# Swapping side chains on a minibinder for a DUF7793 protein

The target is a DUF7793 domain-containing protein from Cytophagales.

Target sequence: MKFRENEYTTMFVENGILHFYYKEVDVIDLNVAKICVSERLEFSENNEYPCLVDSAKTHNITKEARDYFAKEGNELITANAILVRSSVFKMIVNFFIQINKPAKPTKMFTNKDQALLWLEQFKN

Starting binder: MEEYSEEELEELADVMEELGIPFDIEDDEELSAYSDKLADFLIEKNRGDEDLVDMLGGDPEAFRRAAVRFLFIVLKQNPGWFERRRRQ

Every structure and outcome here is a computed prediction, and nothing has been measured.

## Round 1: D51Q

Binder D51, in helix 3, lies against target I61 and R66, hydrogen-bonding to the I61 backbone and forming a salt bridge with R66. Introduced into the binder, D51Q improves the predicted affinity, and the variant becomes the parent.

Q51 gives up the salt bridge, keeps both interactions with target I61 and reaches N60. A longer, neutral amide probably suits this polar loop better than a short carboxylate.

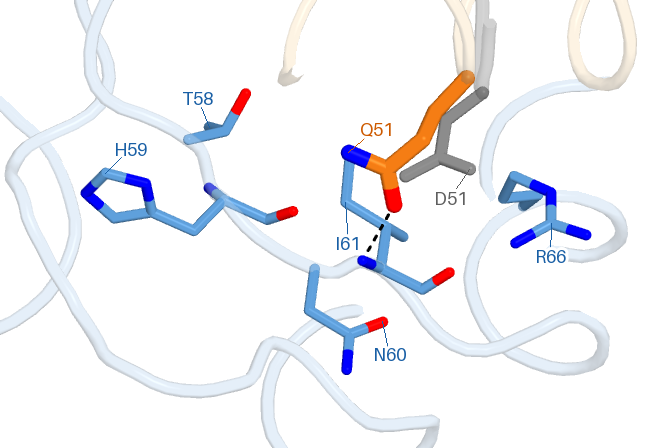
D51Q near target N60, I61 and R66, with the old side chain gray, the new one orange and target residues blue. Throughout, dashed lines are the polar contacts of just the one model drawn; the description keeps to bonds found in a majority of the models.

## Round 2: L42Y, L52M, M55S

Binder L42, in helix 2, touches target I92. In helix 3, L52 meets target I82 and M108, while M55 covers R66 and F69. Together, the swaps send predicted binding downward, so the parent stays.

Y42 adds target V88 and F89, M52 keeps the leucine's partners, and binder S55 only grazes R66 and A70. Binder N46, F63 and A67 lose contacts with target F89, V93 and I92, respectively. The bulky tyrosine may disturb the fit, but the swaps cannot be separated here.

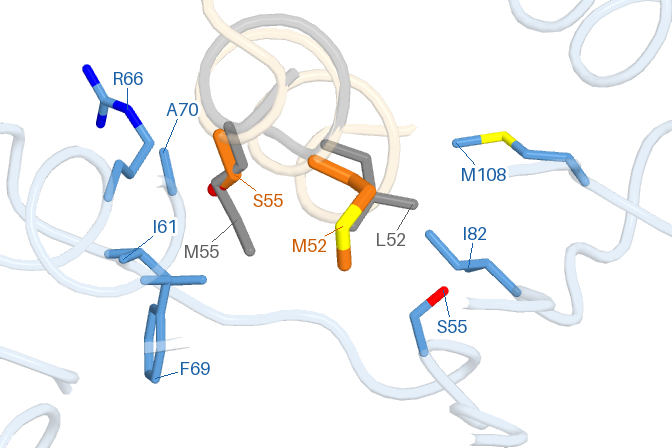
L52M and M55S with target R66, F69, I82 and M108.

## Round 3: Y4M, L12Y, R47W

Binder Y4, in the opening loop, rests on target M91, and L12 in helix 1 skims V88 and M91. The backbone of binder R47, in helix 3, hydrogen-bonds to target R85. With these swaps applied, binding is predicted to weaken, and they are dropped.

M4 keeps target M91, and Y12 sits more fully on V88 and M91. W47 loses the hydrogen bond and hardly reaches target F89. Burying so little of a tryptophan could be costly, though no swap is isolated.

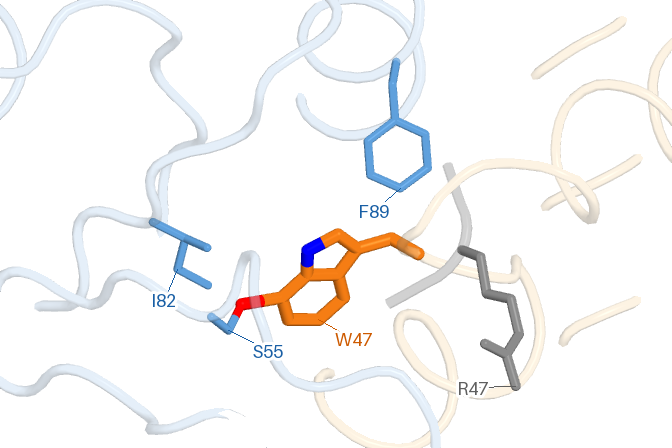
R47W near target S55, I82 and F89, with the old binder laid onto the new pose.

## Round 4: F70K

Binder F70, in helix 4, sits against target M91, I92 and F95. The binder bearing F70K is expected to stick less well than the parent, which is retained.

K70 reaches the same residues, and binder E11 gains a hydrogen bond to the target S87 backbone. A flexible, charged chain is probably a poor substitute for a flat ring on this hydrophobic stretch of helix.

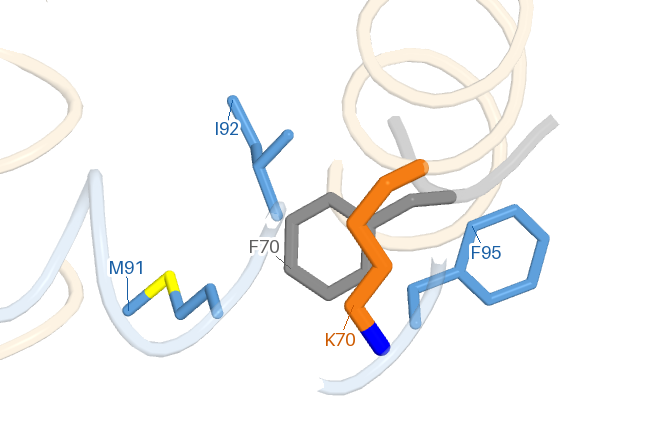
F70K against target M91, I92 and F95.

## Round 5: E8K

Binder E8, in helix 1, forms a salt bridge with target K90 and leans on M91. Carrying E8K, the binder is predicted to bind far worse than the parent, so the glutamate stays.

K8 still touches target M91, but the salt bridge is gone. The likely cost is twofold: an attraction disappears, and a like charge arrives beside target K90.

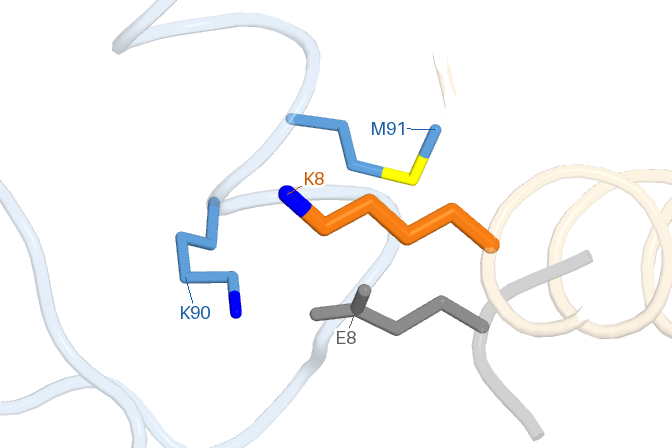
E8K beside target K90 and M91.

## Round 6: L52S, A62G, A66G

Binder L52 contacts target I82 and M108. In helix 4, A62 touches target F96, and A66 touches F95 and F96. Of the parent and this variant, the parent is by far the better predicted binder and carries on.

S52 trades target I82 for F89, and the glycines scarcely reach the phenylalanines. Binder F63 and A67 also let go of target V93 and I92. Each swap removes nonpolar surface, and glycine tends to destabilize helices, so the damage may be shared.

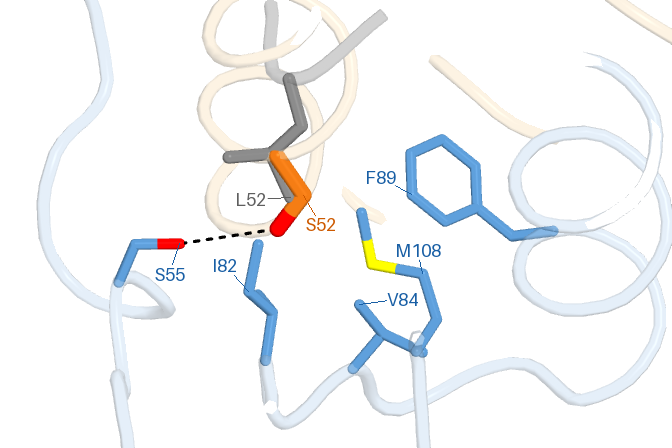
L52S near target I82, F89 and M108.

## Round 7: L42I, N46M, D49Y

Binder L42 touches target I92, and N46, in the following loop, touches F89. Binder D49, in helix 3, meets target V84 and F89 and holds R85 through a salt bridge and a backbone hydrogen bond. Introducing the swaps leaves predicted affinity about the same, and the parent is kept.

I42 has no lasting target contact, M46 adds S86, and Y49 retains only F89. Either the lost interactions matter little in this pose or the changes offset one another.

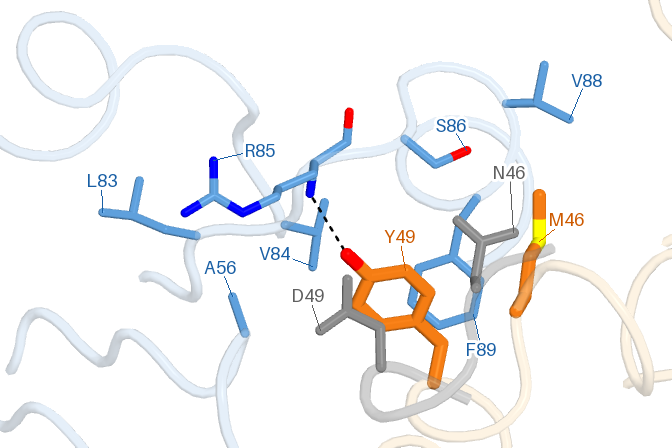
D49Y and N46M near target V84, R85, S86 and F89.

## Round 8: E2N, D49F, E50R

Binder E2, in the opening loop, brushes target K107, and E50 in helix 3 brushes F89. D49 again starts on target V84, R85 and F89. The predicted direction for binding is downward, so none of these swaps is kept.

N2 and R50 make no consistent target contact, and F49 touches only F89. Round 7 tolerates a similar loss at position 49, so that alone is a weak explanation. Removing several acids while adding an arginine may suit this lysine- and arginine-bearing surface poorly.

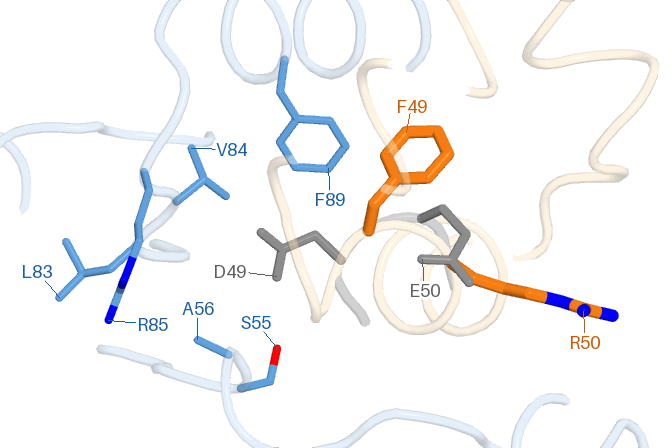
D49F and E50R near target V84, R85 and F89.

## Round 9: E8D, G58Y, F63M

Binder E8 pairs with target K90 and touches M91. G58, in the loop before helix 4, grazes target F96 and N100, while F63 in that helix covers I92, V93 and F96. When these swaps are applied, the model expects a weaker hold, and the parent stands.

D8 keeps the salt bridge and adds a hydrogen bond to target S87, and Y58 reaches F96 and I97. However, M63 and binder A67 both lose target I92. Poorer packing there, or the loss of a flexible loop glycine, may outweigh the gains.

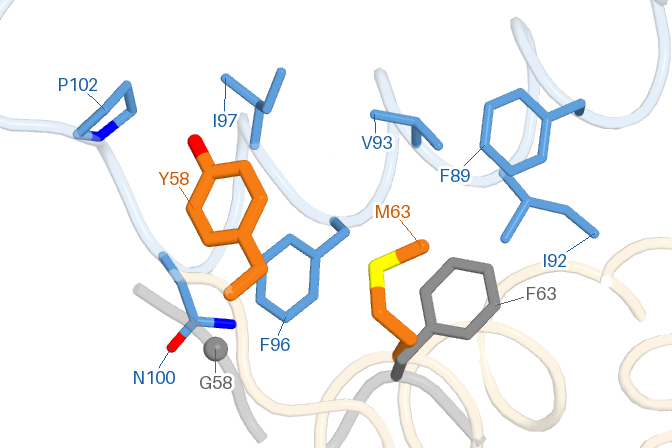
F63M and G58Y near target I92, V93, F96 and I97.

## Round 10: E50T, L52M, M55S

All of these sit in binder helix 3. E50 skims target F89, L52 meets I82 and M108, and M55 covers R66 and F69. The binder bearing these swaps is predicted to stick far better than the parent, and replaces it.

T50 still only skims target F89. M52 moves over to target I61, R66 and F69, and binder S55 hydrogen-bonds to R66. Binder D54 stops resting on R66, while binder L38, R47 and D49 pick up target V88, H59 and M108, respectively.

Helix 3 seems to reseat, with M52 taking over the old methionine's site. L52M and M55S also appear in round 2 without this arrangement, so the gain probably depends on having T50, keeping L42, or both.

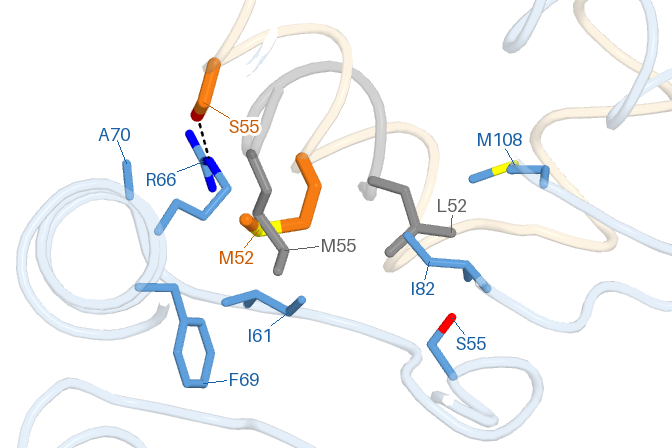
L52M and M55S with target I61, R66, F69, I82 and M108.

## Round 11: N46M

Binder N46 rests on target F89 from the loop after helix 2. Carrying N46M, the binder is predicted to bind far worse than the new parent, so the swap is discarded.

M46 adds target S86 and V88, but the pose shifts. Binder L38 and L42 leave V88, and E11 no longer rests on S87, although D54 forms a salt bridge with target R66. The same swap is tolerated alongside others in round 7, so methionine probably conflicts with this particular arrangement.

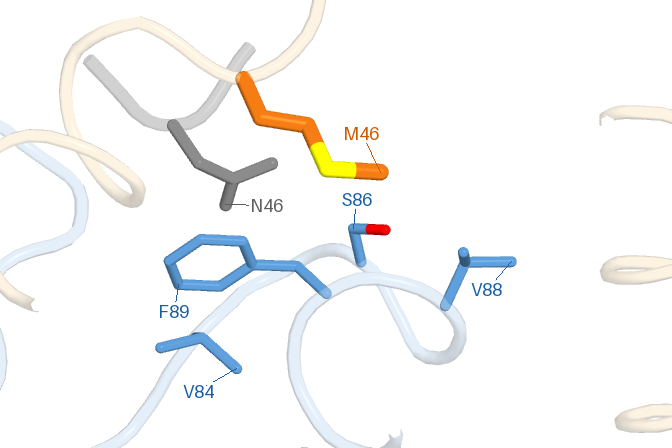
N46M near target S86, V88 and F89.

## Round 12: L42F

Binder L42 now lies against target V88 and F89. Between the parent and the L42F variant, the prediction strongly favors the parent, which stays.

F42 keeps the same partners, but binder E11, L38 and R47 lose their packing against target S87, V88 and H59. As with tyrosine in round 2, the ring may be too bulky for its neighbors to stay seated.

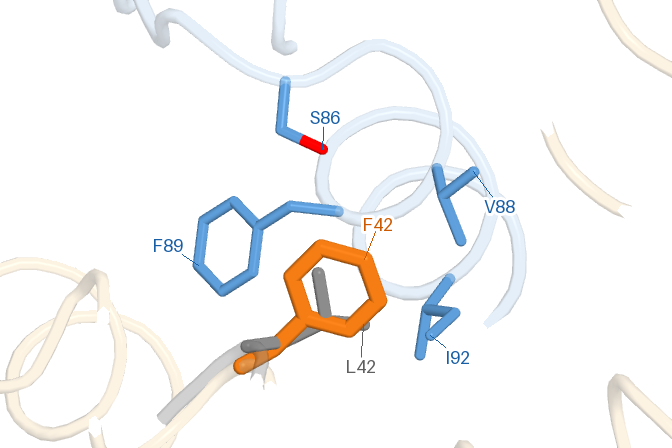
L42F beside target V88 and F89.

## Round 13: F70M

Binder F70 still covers target M91, I92 and F95. Introduced into the binder, F70M severely compromises predicted affinity and is not kept.

M70 touches the same residues, yet farther away binder R47 and D49 lose target H59 and M108, and Q51 loses a backbone hydrogen bond to R66. Since both lysine and methionine fall short, the ring's shape probably matters beyond its hydrophobicity.

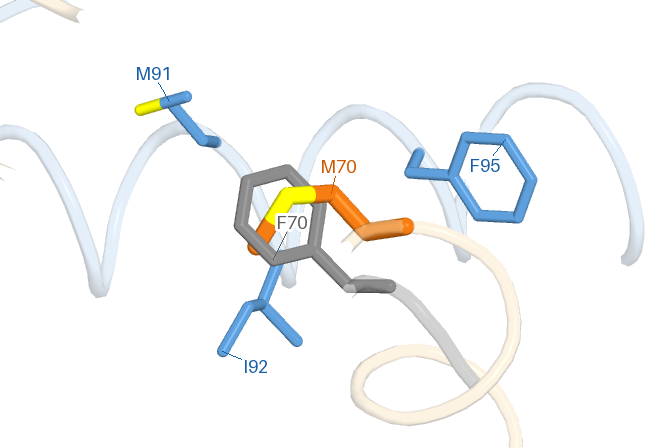
F70M against target M91, I92 and F95.

## Round 14: L38W

Binder L38, in helix 2, touches target V88. With L38W, predicted binding drops steeply, leaving the parent in place.

W38 stays on target V88, while binder L42 slides from F89 to I92, and R47 and D49 lose H59 and M108. The large indole plausibly pushes the surrounding side chains out of register.

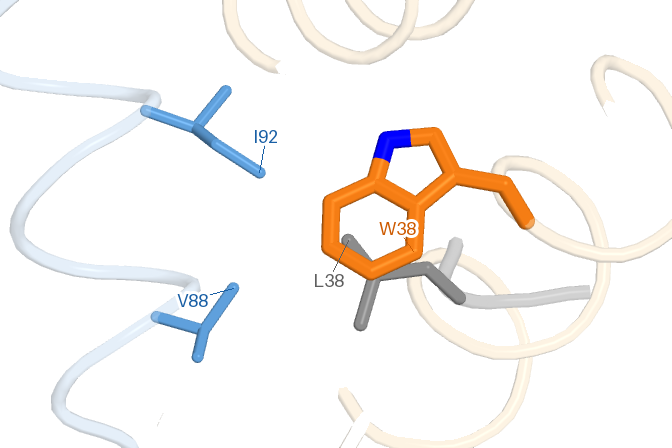
L38W near target V88 and I92.

## Round 15: A62L

Binder A62, in helix 4, sits against target F96. When A62L is applied, binding is expected to weaken greatly, so the alanine remains.

L62 gains no new partner, and binder R47, D49 and M52 lose target H59, M108 and I61. Leucine may act as a wedge. Together with the lost packing of glycine in round 6, this suggests a gap that fits a methyl group.

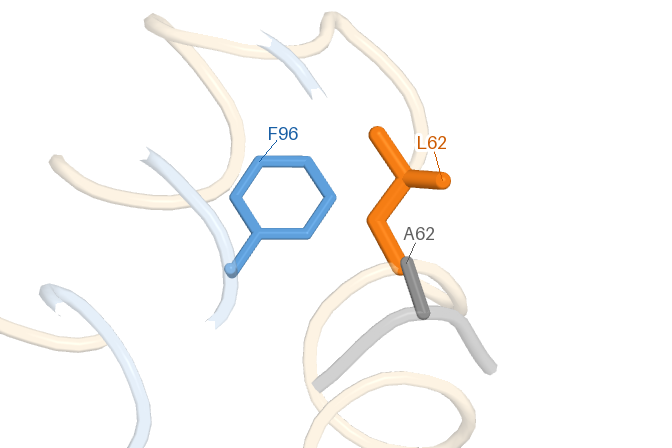
A62L against target F96.

## Round 16: F70A

This swap returns to binder F70 and its partners, target M91, I92 and F95. The binder bearing F70A is predicted to stick far less well than the parent, and is set aside.

Binder A70 loses target M91. Binder L38 and L42 pick up I92, while V15 and L38 leave V88. The neighbors appear to shift toward the space left by the ring without compensating for it.

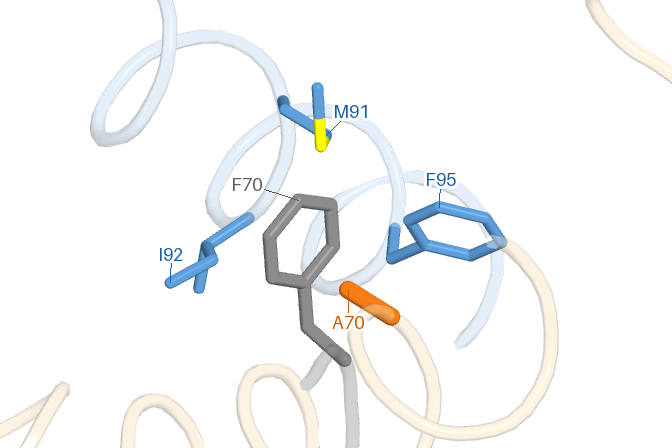
F70A near target M91, I92 and F95.

## Round 17: E8A, L42Q, A66V

Binder E8 pairs with target K90 and touches M91, L42 meets V88 and F89, and A66 rests on F96. Carrying these swaps, the binder is expected to bind far worse than the parent, which is kept.

A8 loses the salt bridge. Q42 adds hydrogen bonds to target S86 and the F89 backbone, and V66 adds F95, but binder L38 and R47 lose target V88 and H59. The missing salt bridge is a plausible cause given round 5, though the other swaps may contribute.

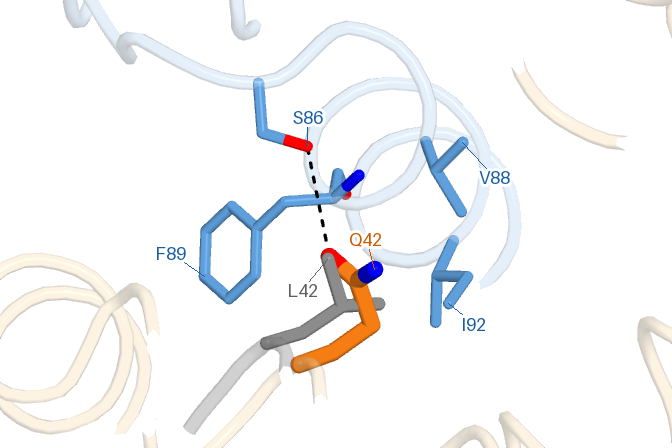
L42Q near target S86, V88 and F89.

## The best design

The round 10 variant is the overall best, carrying E50T, D51Q, L52M and M55S. It is predicted to bind far better than the start, with a confidently modelled interface.

Final sequence: MEEYSEEELEELADVMEELGIPFDIEDDEELSAYSDKLADFLIEKNRGDTQMVDSLGGDPEAFRRAAVRFLFIVLKQNPGWFERRRRQ

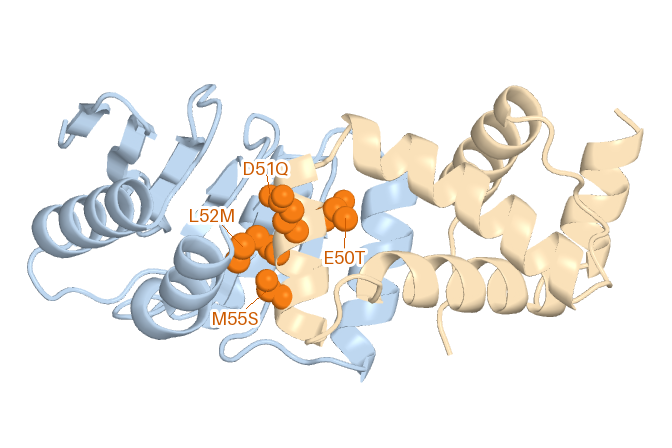
The final complex, with the target pale blue, the binder pale orange and side chains that differ from the start as orange spheres.

## What this target wants

The predictions favor close-fitting hydrophobic cover over the target helix bearing V88, F89, M91, I92, V93, F95 and F96. Binder F70 outperforms every replacement tried, and F63 covers the adjoining surface. The favored binder also has leucines at 38 and 42, asparagine at 46, and alanines at 62 and 66, though the evidence at 63 and 66 comes only from combined swaps. An acid at binder position 8 supplies a partner for target K90.

Around target N60, I61, R66 and F69, the predictions favor a neutral amide at binder position 51. They also favor methionine at 52 with a small hydrogen-bonding serine at 55, in the setting of T50 and L42.

They disfavor a positive charge facing target K90, losing the ring at binder position 70, and extra bulk at 38, 42, 46 or 62 in the final design. A swap that keeps or adds local contacts can still lower predicted affinity, often as contacts elsewhere slip away.